Fitting a nanobody to CrdC

A protein surface that mixes exposed strand backbone with small and branched hydrophobic side chains poses a double problem: a binder must cover the nonpolar groups while leaving no buried polar group without a partner. The site considered here, on CrdC from Archangium gephyra, is such a surface.

Target sequence: MATGSRSITGMLLCRAGHQRVAFSAHEVATIESPGTFGGLAGSACQAFGAATGAERILVAASGEAVGVDALEIDSEPHTVLPAPTVLERVAGGSLRGFVQLRGGLWPLMSLVEFGRFLAPGAREAA

Starting nanobody: EVQLVESGGGTVQPGGSLRLSCEVSGTNFDRDLLGWDRQAPGKQRELVATIFPGGSTIYADSVKGRFAISRDKDKNTVYLEMNNLKPEDTAVYYCDVITFRGGDGGGVRSWGQGTQVTVSS

Co-folded model of the target and the binder:
């Protein structure tokens, strides 16, 4: 850490299967349901091995979308712990760090990058 | 400077309704995360409802189906319609905003002085 502690205010604390994941709320433009969402969304739930489909779809302004089981907003400031170098390429480079809260360590992910990583068509194009 | 002015609180009987209003100034209303919190006596402040720039909404489980958040971009005003009120809804209700500056994705939270809602028979 070459600079002082970084802070985040405004997160979506999400559940995907039995896993925790956090996103910056500032990346979220809309939150939609699978029945009304007309675009393509990757499921964080299925990516983490859950059998059920996502209940909510987080959509960035640029269109990337991630499905999750549940979400809740956290509006308090939290310190962002940097990710170790060995984890820099996790999930297509979408890991931004970690936040410690509720007795656990939550990966803080970029919605845009994680949405691109999970996109249904991305692997077929390869 | 962000300013938030709440109004519309009061005392109602159980099952009653209230509409809270919050006029927001000093920020770009269209890009901010807007919401309502509440703090009941002896409890920590909790989020009640949030509305996103694209119009999507999130509610606490305890108010889902009874409360509705909305906004009027022309008036820079956010509303909370509260229906089927219960004694457990008694609290000071705060309008809040999270403004996002560029850079690290962090936000700055501001809130008003609050308006009292009391539900008693």
């Amino acid at each position: 850490m070459a600079t002082g502690s970084r802070s985040i205010t405004g997160m979506l604390l999400c559940r995907a299967g039995h896993q925790r994941v956090a996103f910056s709320a500032h990346e979220v433009a809309t939150i939609e349901s699978p029945g009304t969402f007309g675009g393509l969304a990757g499921s964080a739930c299925q990516a983490f091995g859950a059998a059920t489909g996502a209940e909510r779809i987080l959509v960035a302004a640029s269109g990337e979308a991630v499905g999750v089981d549940a979400l809740e907003i956290d509006s308090e400031p939290h310190t962002v712990l940097p990710a170790p170098t060995v984890l820099e390429r996790v999930a297509g480079g979408s890991l931004r760090g970690f936040v410690q809260l509720r007795g656990g360590l939550w990966p803080l992910m970029s919605l845009v990058e994680f949405g691109r990583f999970l996109a249904p068509g991305a692997r077929e194009a390869a | 400077e962000v300013q938030l002015v709440e109004s519309g609180g009061g005392t109602v009987q159980p099952g009653g309704s209230l509409r809270l209003s919050c006029e927001v100034s000093g920020t770009n209303f269209d890009r901010d995360l807007l919401g309502w919190d509440r703090q009941a006596p002896g409890k920590q402040r909790e989020l009640v409802a949030t509305i996103f720039p694209g119009g999507s909404t999130i509610y606490a489980d305890s108010v889902k189906g009874r409360f509705a958040i909305s906004r009027d971009k022309d008036k820079n005003t956010v509303y909370l319609e509260m229906n089927n009120l219960k004694p457990e809804d008694t609290a000071v209700y705060y309008c809040d905003v999270i403004t996002f500056r560029g850079g690290d994705g962090g936000g700055v939270r501001s809130w008003g002085q609050g308006t009292q809602v009391t539900v008693s028979s």

Residues are numbered sequentially along each chain, without an antibody numbering scheme. Nothing here is measured; every structure and outcome is a computed prediction.

At the outset, the binder's CDR2 loop lies against target residues Val28 to Ile31 and nearby Leu12, Leu71 and Ile73. Its CDR3 loop reaches target Thr9, Ser24 to His26, Ser75 and Glu76. Each step modifies the parent sequence, meaning the best design so far.

1. Relative to the parent sequence, a binder with leucine in place of Gly107 probably binds far worse. This CDR3 glycine hydrogen bonds through its backbone to target Thr9, whereas the variant cannot be placed reliably on the target. A bulky side chain may prevent the backbones from approaching closely. Glycine stays.

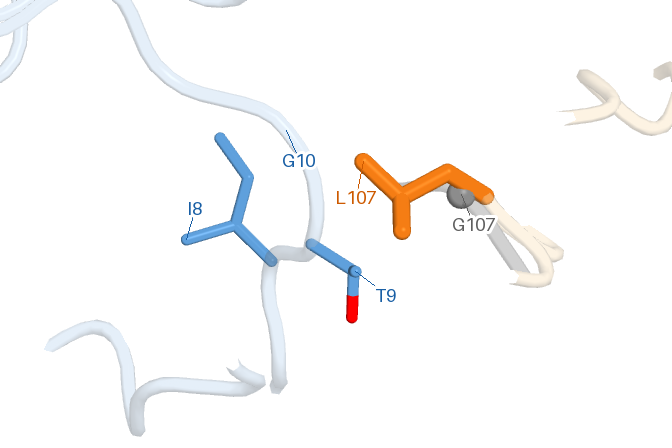
Leucine in place of Gly107, laid onto the parent's pose near target Ile8, Thr9 and Gly10, with the old residue gray, the new orange and the target blue. In every panel, a dashed line is a polar contact in that particular model; the discussion ignores those that don't recur across predictions.

2. With glycine in place of Ser56 and lysine in place of Arg109, predicted binding rises. In CDR2, Ser56 rests against target Thr30 and Ile31 and hydrogen bonds to the Ile31 backbone; glycine instead bonds through its backbone to Thr30, which binder Phe52 now also touches. In CDR3, lysine keeps the contact with target Ser75 and adds a hydrogen bond there, but lacks arginine's salt bridge to Glu76. Either substitution could be responsible, and both are carried forward.

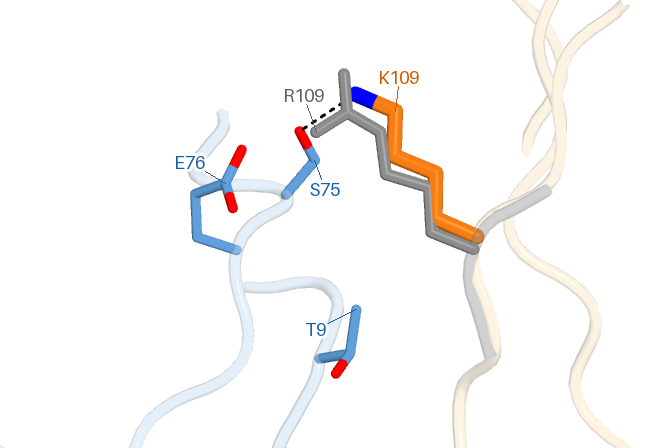
Lysine in place of Arg109, beside target Thr9, Ser75 and Glu76.

3. Introduced into the parent sequence, glycine in place of Asp104 and leucine in place of Gly105 hardly alter predicted binding. Position 104 trades a glancing contact with target Arg6 for one with His26. Gly105 only grazes target Ile8 and Thr9, while leucine lies against Ile8 and Arg96 and bonds through its backbone to Ser24. The added contact brings no evident net gain, and neither substitution is kept.

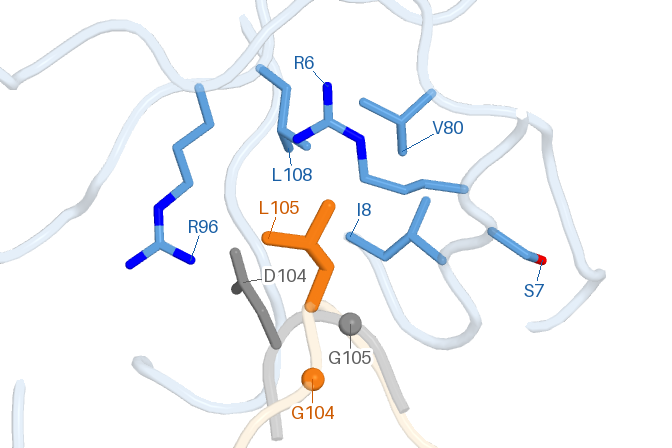
Glycine in place of Asp104 and leucine in place of Gly105, near target Arg6, Ile8 and Arg96.

4. For binding to the target, isoleucine in place of Phe100 with threonine in place of Gly102 is predicted to be harmful. The CDR3 phenylalanine covers helical target residues Ala25 and His26; isoleucine reaches only His26, and threonine loses glycine's light touch on that histidine. Binder Leu33 now meets Ala25, but binder Phe52 leaves target Thr30. A flat ring may cover this helix better than a branched chain, although the threonine could share the blame. Both are discarded.

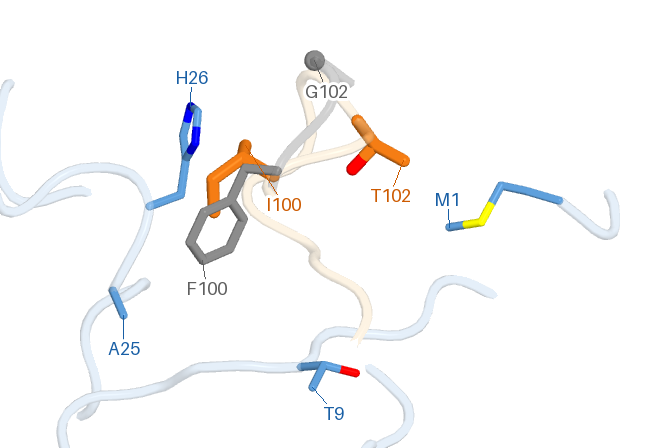
Isoleucine in place of Phe100 and threonine in place of Gly102, near target Thr9, Ala25 and His26.

5. Arginine in place of Gly54 in the binder is expected to raise affinity. This CDR2 position retains its backbone pairing with target Ala29, while the new side chain lies along Ala29, Thr30 and Ala61 and hydrogen bonds to the Ala61 backbone. Binder Pro53 also settles against Ala29. Arginine seems suited here because its long hydrocarbon stem can cover small residues while its guanidinium group reaches a backbone carbonyl. It joins the parent sequence.

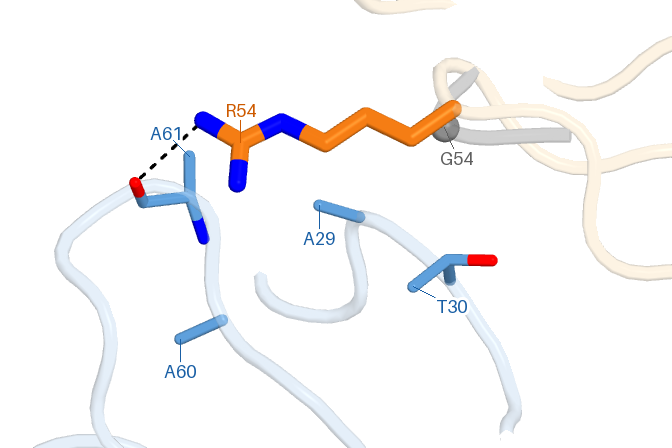
Arginine in place of Gly54, beside target Ala29, Thr30, Ala60 and Ala61.

6. The predicted outcome of aspartate in place of both Gly102 and Gly103 is improved binding. Position 102 still only brushes target His26, but position 103, previously without a lasting contact, now bonds to it through its backbone. Elsewhere, the backbone of binder Thr57 bonds to target Arg56, binder Lys109 forms a salt bridge with target Glu76, and binder Phe52 leaves target Ile73. Backbone pairing with target Thr9 passes from binder Gly107 to Gly105. Replacing flexible glycines may steady CDR3, and both aspartates are carried forward.

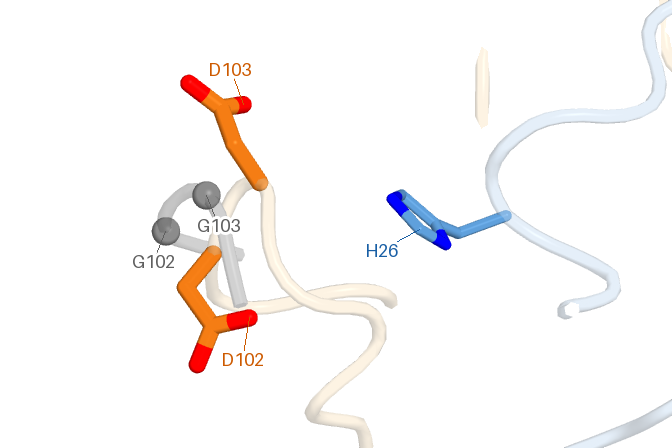
Aspartate in place of Gly102 and Gly103, near target His26.

7. Relative to the parent sequence, a binder with tyrosine in place of Phe52 and alanine in place of Ile98 probably binds far worse. Phe52 sits among target Leu12, Val28, Thr30 and Ile31, and Ile98 in CDR3 meets target Thr9 and Ser75. No dependable complex emerges for the variant. A hydroxyl in a largely nonpolar patch, a gap left by alanine, or both could be the cause. The parent is retained.

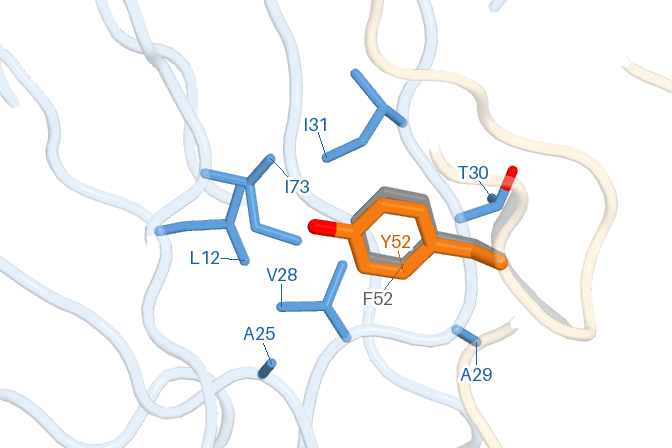
Tyrosine in place of Phe52, laid onto the parent's pose among target Leu12, Val28, Thr30 and Ile31.

8. With glycine in place of Asp102 and arginine in place of Lys109, modelled binding holds about steady. Glycine gives up only a marginal contact with target His26. Arginine lacks lysine's hydrogen bond to target Ser75 but still rests against it and pairs with Glu76. Unless the effects cancel, Asp102 is dispensable and either positive side chain serves at 109. The parent is unchanged.

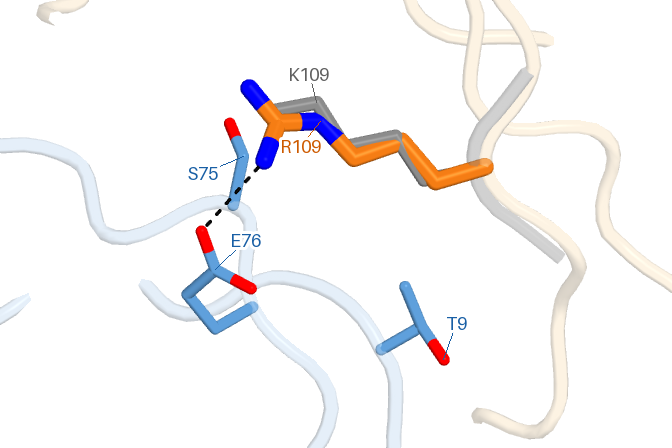
Arginine in place of Lys109, beside target Thr9, Ser75 and Glu76.

9. Introduced into the parent sequence, aspartate in place of Thr50 and serine in place of Gly55 severely impair predicted binding. Both sit in CDR2. Aspartate touches target Ile73 as threonine does, plausibly at the cost of stripping water from a charge. Gly55 skims target Thr30, while serine pairs backbones with Ile31. Meanwhile, binder Phe52 loses its packing with Thr30, and binder Gly56 and Asp103 lose their hydrogen bonds to target Thr30 and His26, respectively. Neither substitution is kept.

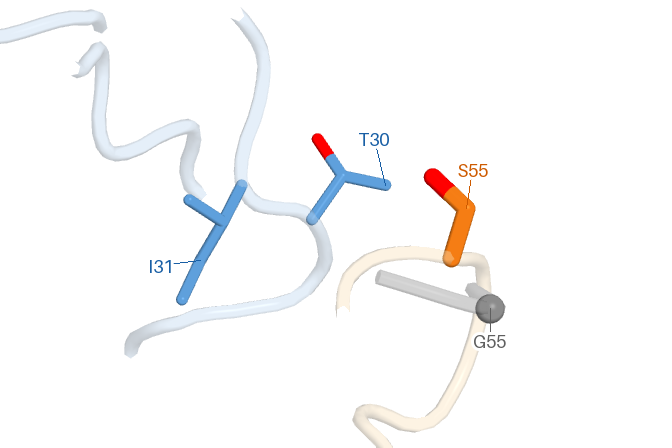
Serine in place of Gly55, beside target Thr30 and Ile31.

10. For binding, tyrosine in place of Phe52 with serine in place of Lys109 is predicted to be very harmful. In the parent, Phe52 occupies the patch around target Leu12 and Val28, and Lys109 engages target Ser75 and Glu76; the variant's placement is uncertain. Its resemblance to step 7 casts suspicion on tyrosine, but serine also removes the charge needed for a salt bridge, so the cause is not isolated. Both are discarded.

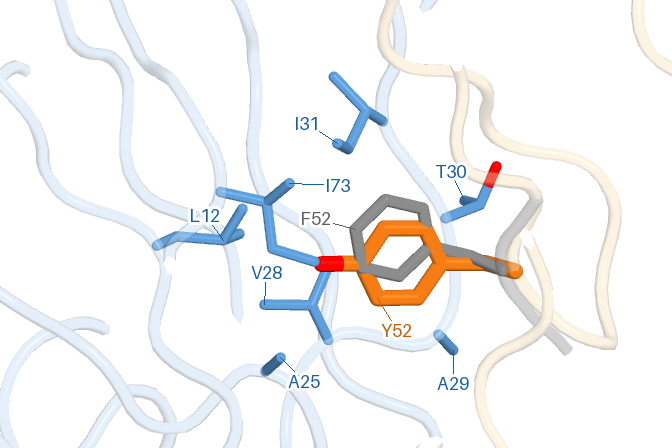
Tyrosine in place of Phe52, with target Leu12, Val28, Ile31 and Ile73.

11. Lysine in place of Arg54 and aspartate in place of Gly56 are expected to lower affinity. Lysine touches target Thr30 but loses arginine's packing and hydrogen bonds at Ala29 and Ala61. Aspartate exchanges glycine's bond to Thr30 for contacts like those of the original serine. Binder Phe52 shifts from target Thr30 to Ile73, Pro53 leaves target Ala29, and Thr57 loses its bond to target Arg56. Positive charge alone may not suffice at 54, though aspartate may contribute to the loss. The parent stands.

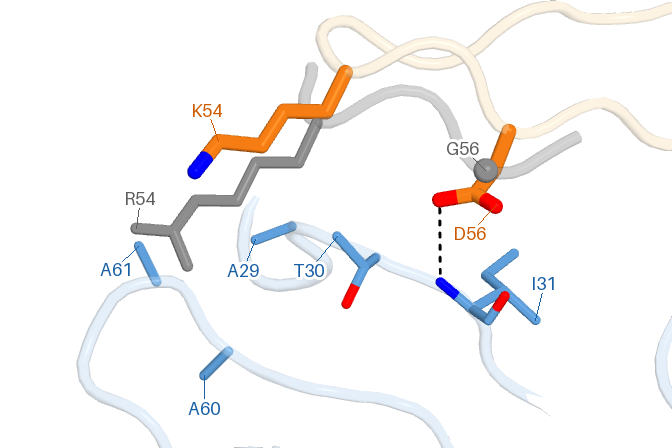
Lysine in place of Arg54 and aspartate in place of Gly56, near target Ala29, Thr30, Ile31 and Ala61.

12. The computed outcome of histidine in place of Arg54 is weaker binding. Histidine preserves the backbone pairing with target Ala29 and still touches Ala29, Thr30 and Ala61, but makes no hydrogen bond to the Ala61 backbone. The bond from binder Thr57 to target Arg56 and the salt bridge from binder Lys109 to target Glu76 also disappear. This single substitution suggests that arginine's reach and hydrogen bonding matter beyond its packing. Arginine stays.

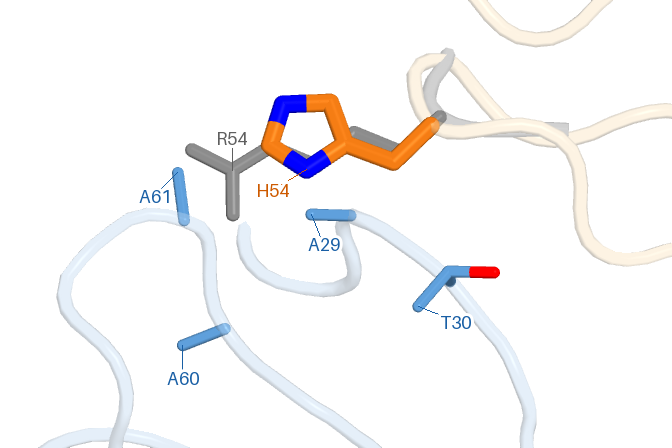
Histidine in place of Arg54, beside target Ala29, Thr30, Ala60 and Ala61.

13. Relative to the parent sequence, a binder with isoleucine in place of Phe100 and threonine in place of Asp103 probably binds far worse. Isoleucine again touches target His26 but misses Ala25, while threonine loses aspartate's backbone bond to His26. Binder Gly105 also stops pairing with target Thr9. Loosening neighbouring holds on the helix may unsettle CDR3 more widely. Neither substitution is kept.

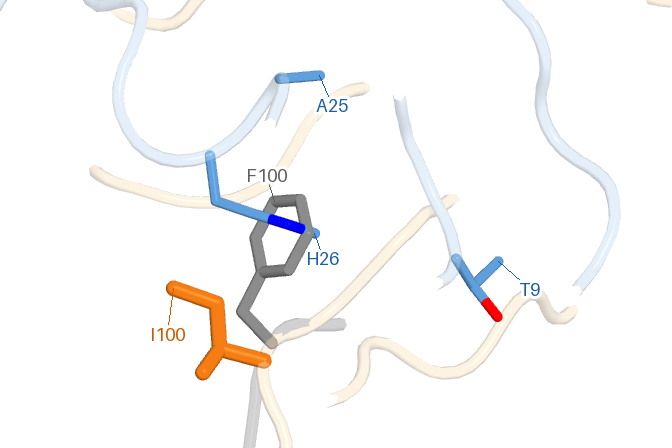
Isoleucine in place of Phe100, near target Thr9, Ala25 and His26.

14. With asparagine in place of Asp104 and isoleucine in place of Val108, predicted binding stays about level. Asp104 only skirts target Arg6, Ile8 and His26, whereas asparagine bonds through its backbone to Arg6. Valine and isoleucine alike make scant contact with target Thr9. These CDR3 positions appear peripheral, as step 3 also suggests for 104. The parent is retained.

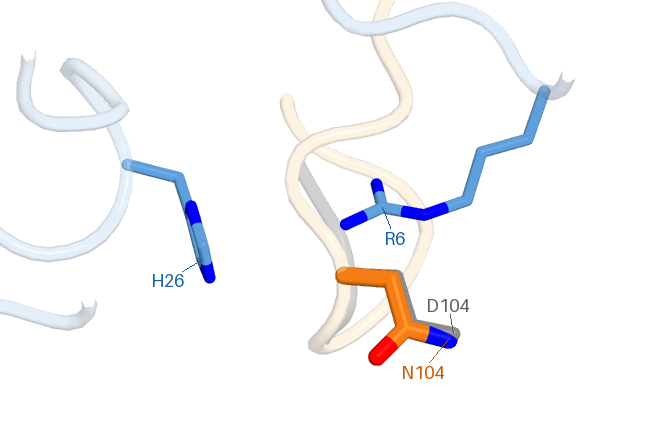
Asparagine in place of Asp104, near target Arg6 and His26.

15. Introduced into the parent sequence, asparagine in place of Ile98 and glutamate in place of Gly105 greatly impair predicted binding. Ile98 lies against target Thr9 and Ser75, and Gly105 pairs with the Thr9 backbone; the variant has no trustworthy bound arrangement. Since leucine at 105 is tolerated in an earlier parent, size alone is an unlikely explanation. Lost hydrophobic surface at 98 or the new charge at 105 is more plausible. Both are discarded.

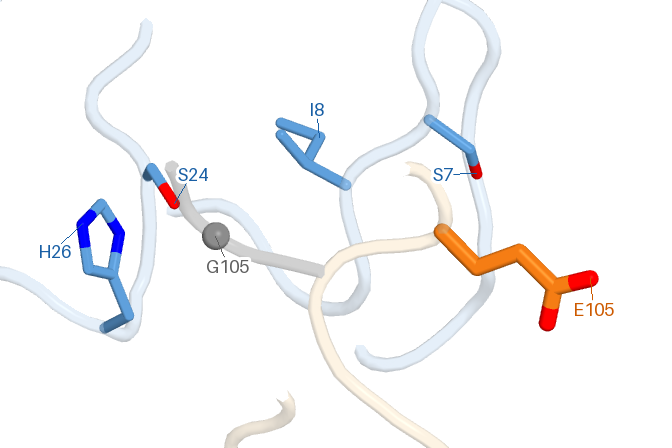
Glutamate in place of Gly105, laid onto the parent's pose near target Ser7, Ile8, Ser24 and His26.

The best design is the product of step 6, which differs from the start by Arg54, Gly56, Asp102, Asp103 and Lys109. It is predicted to bind far better than the starting nanobody, and its interface is modelled with confidence.

Final nanobody: EVQLVESGGGTVQPGGSLRLSCEVSGTNFDRDLLGWDRQAPGKQRELVATIFPRGGTIYADSVKGRFAISRDKDKNTVYLEMNNLKPEDTAVYYCDVITFRDDDGGGVKSWGQGTQVTVSS

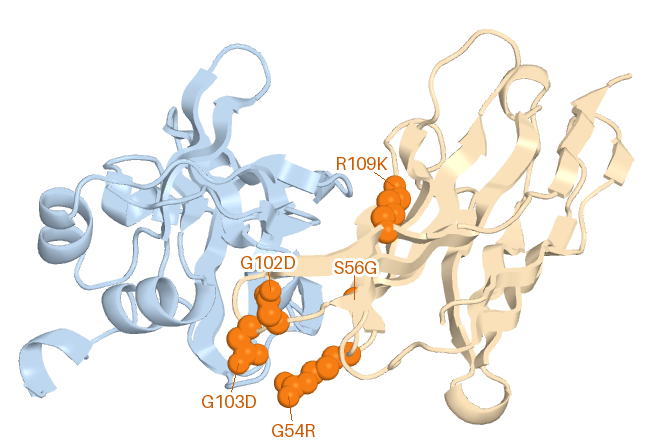
The whole final complex, with the target pale blue, the binder pale orange and the side chains that differ from the start as orange spheres.

For this target, the predictions favor an uncharged, largely hydrophobic centre. Binder Phe52 covers target Leu12, Val28, Thr30 and Ile31, while binder Leu47, Thr50 and Ile58 gather around target Ile73, although positions 47 and 58 are untested. The clearest preference is for arginine at binder position 54, which combines packing with a hydrogen bond to the target's Ala61 backbone; glycine accompanies it at 56.

In CDR3, the predictions favor aromatic Phe100 over the target's helix, Asp103 with its backbone bonded to target His26, and hydrophobic Ile98 and small Gly107 beside target Thr9. Lysine or arginine at 109 can face target Glu76, and binder positions 102, 104 and 108 appear to allow some variation.

The predictions argue against leucine at 107 and histidine at 54. With less certainty, because the evidence comes from paired substitutions, they also discourage tyrosine at 52, lysine at 54, negative charge at 50, 56 or 105, a small or polar residue at 98, isoleucine at 100, and loss of the positive charge at 109.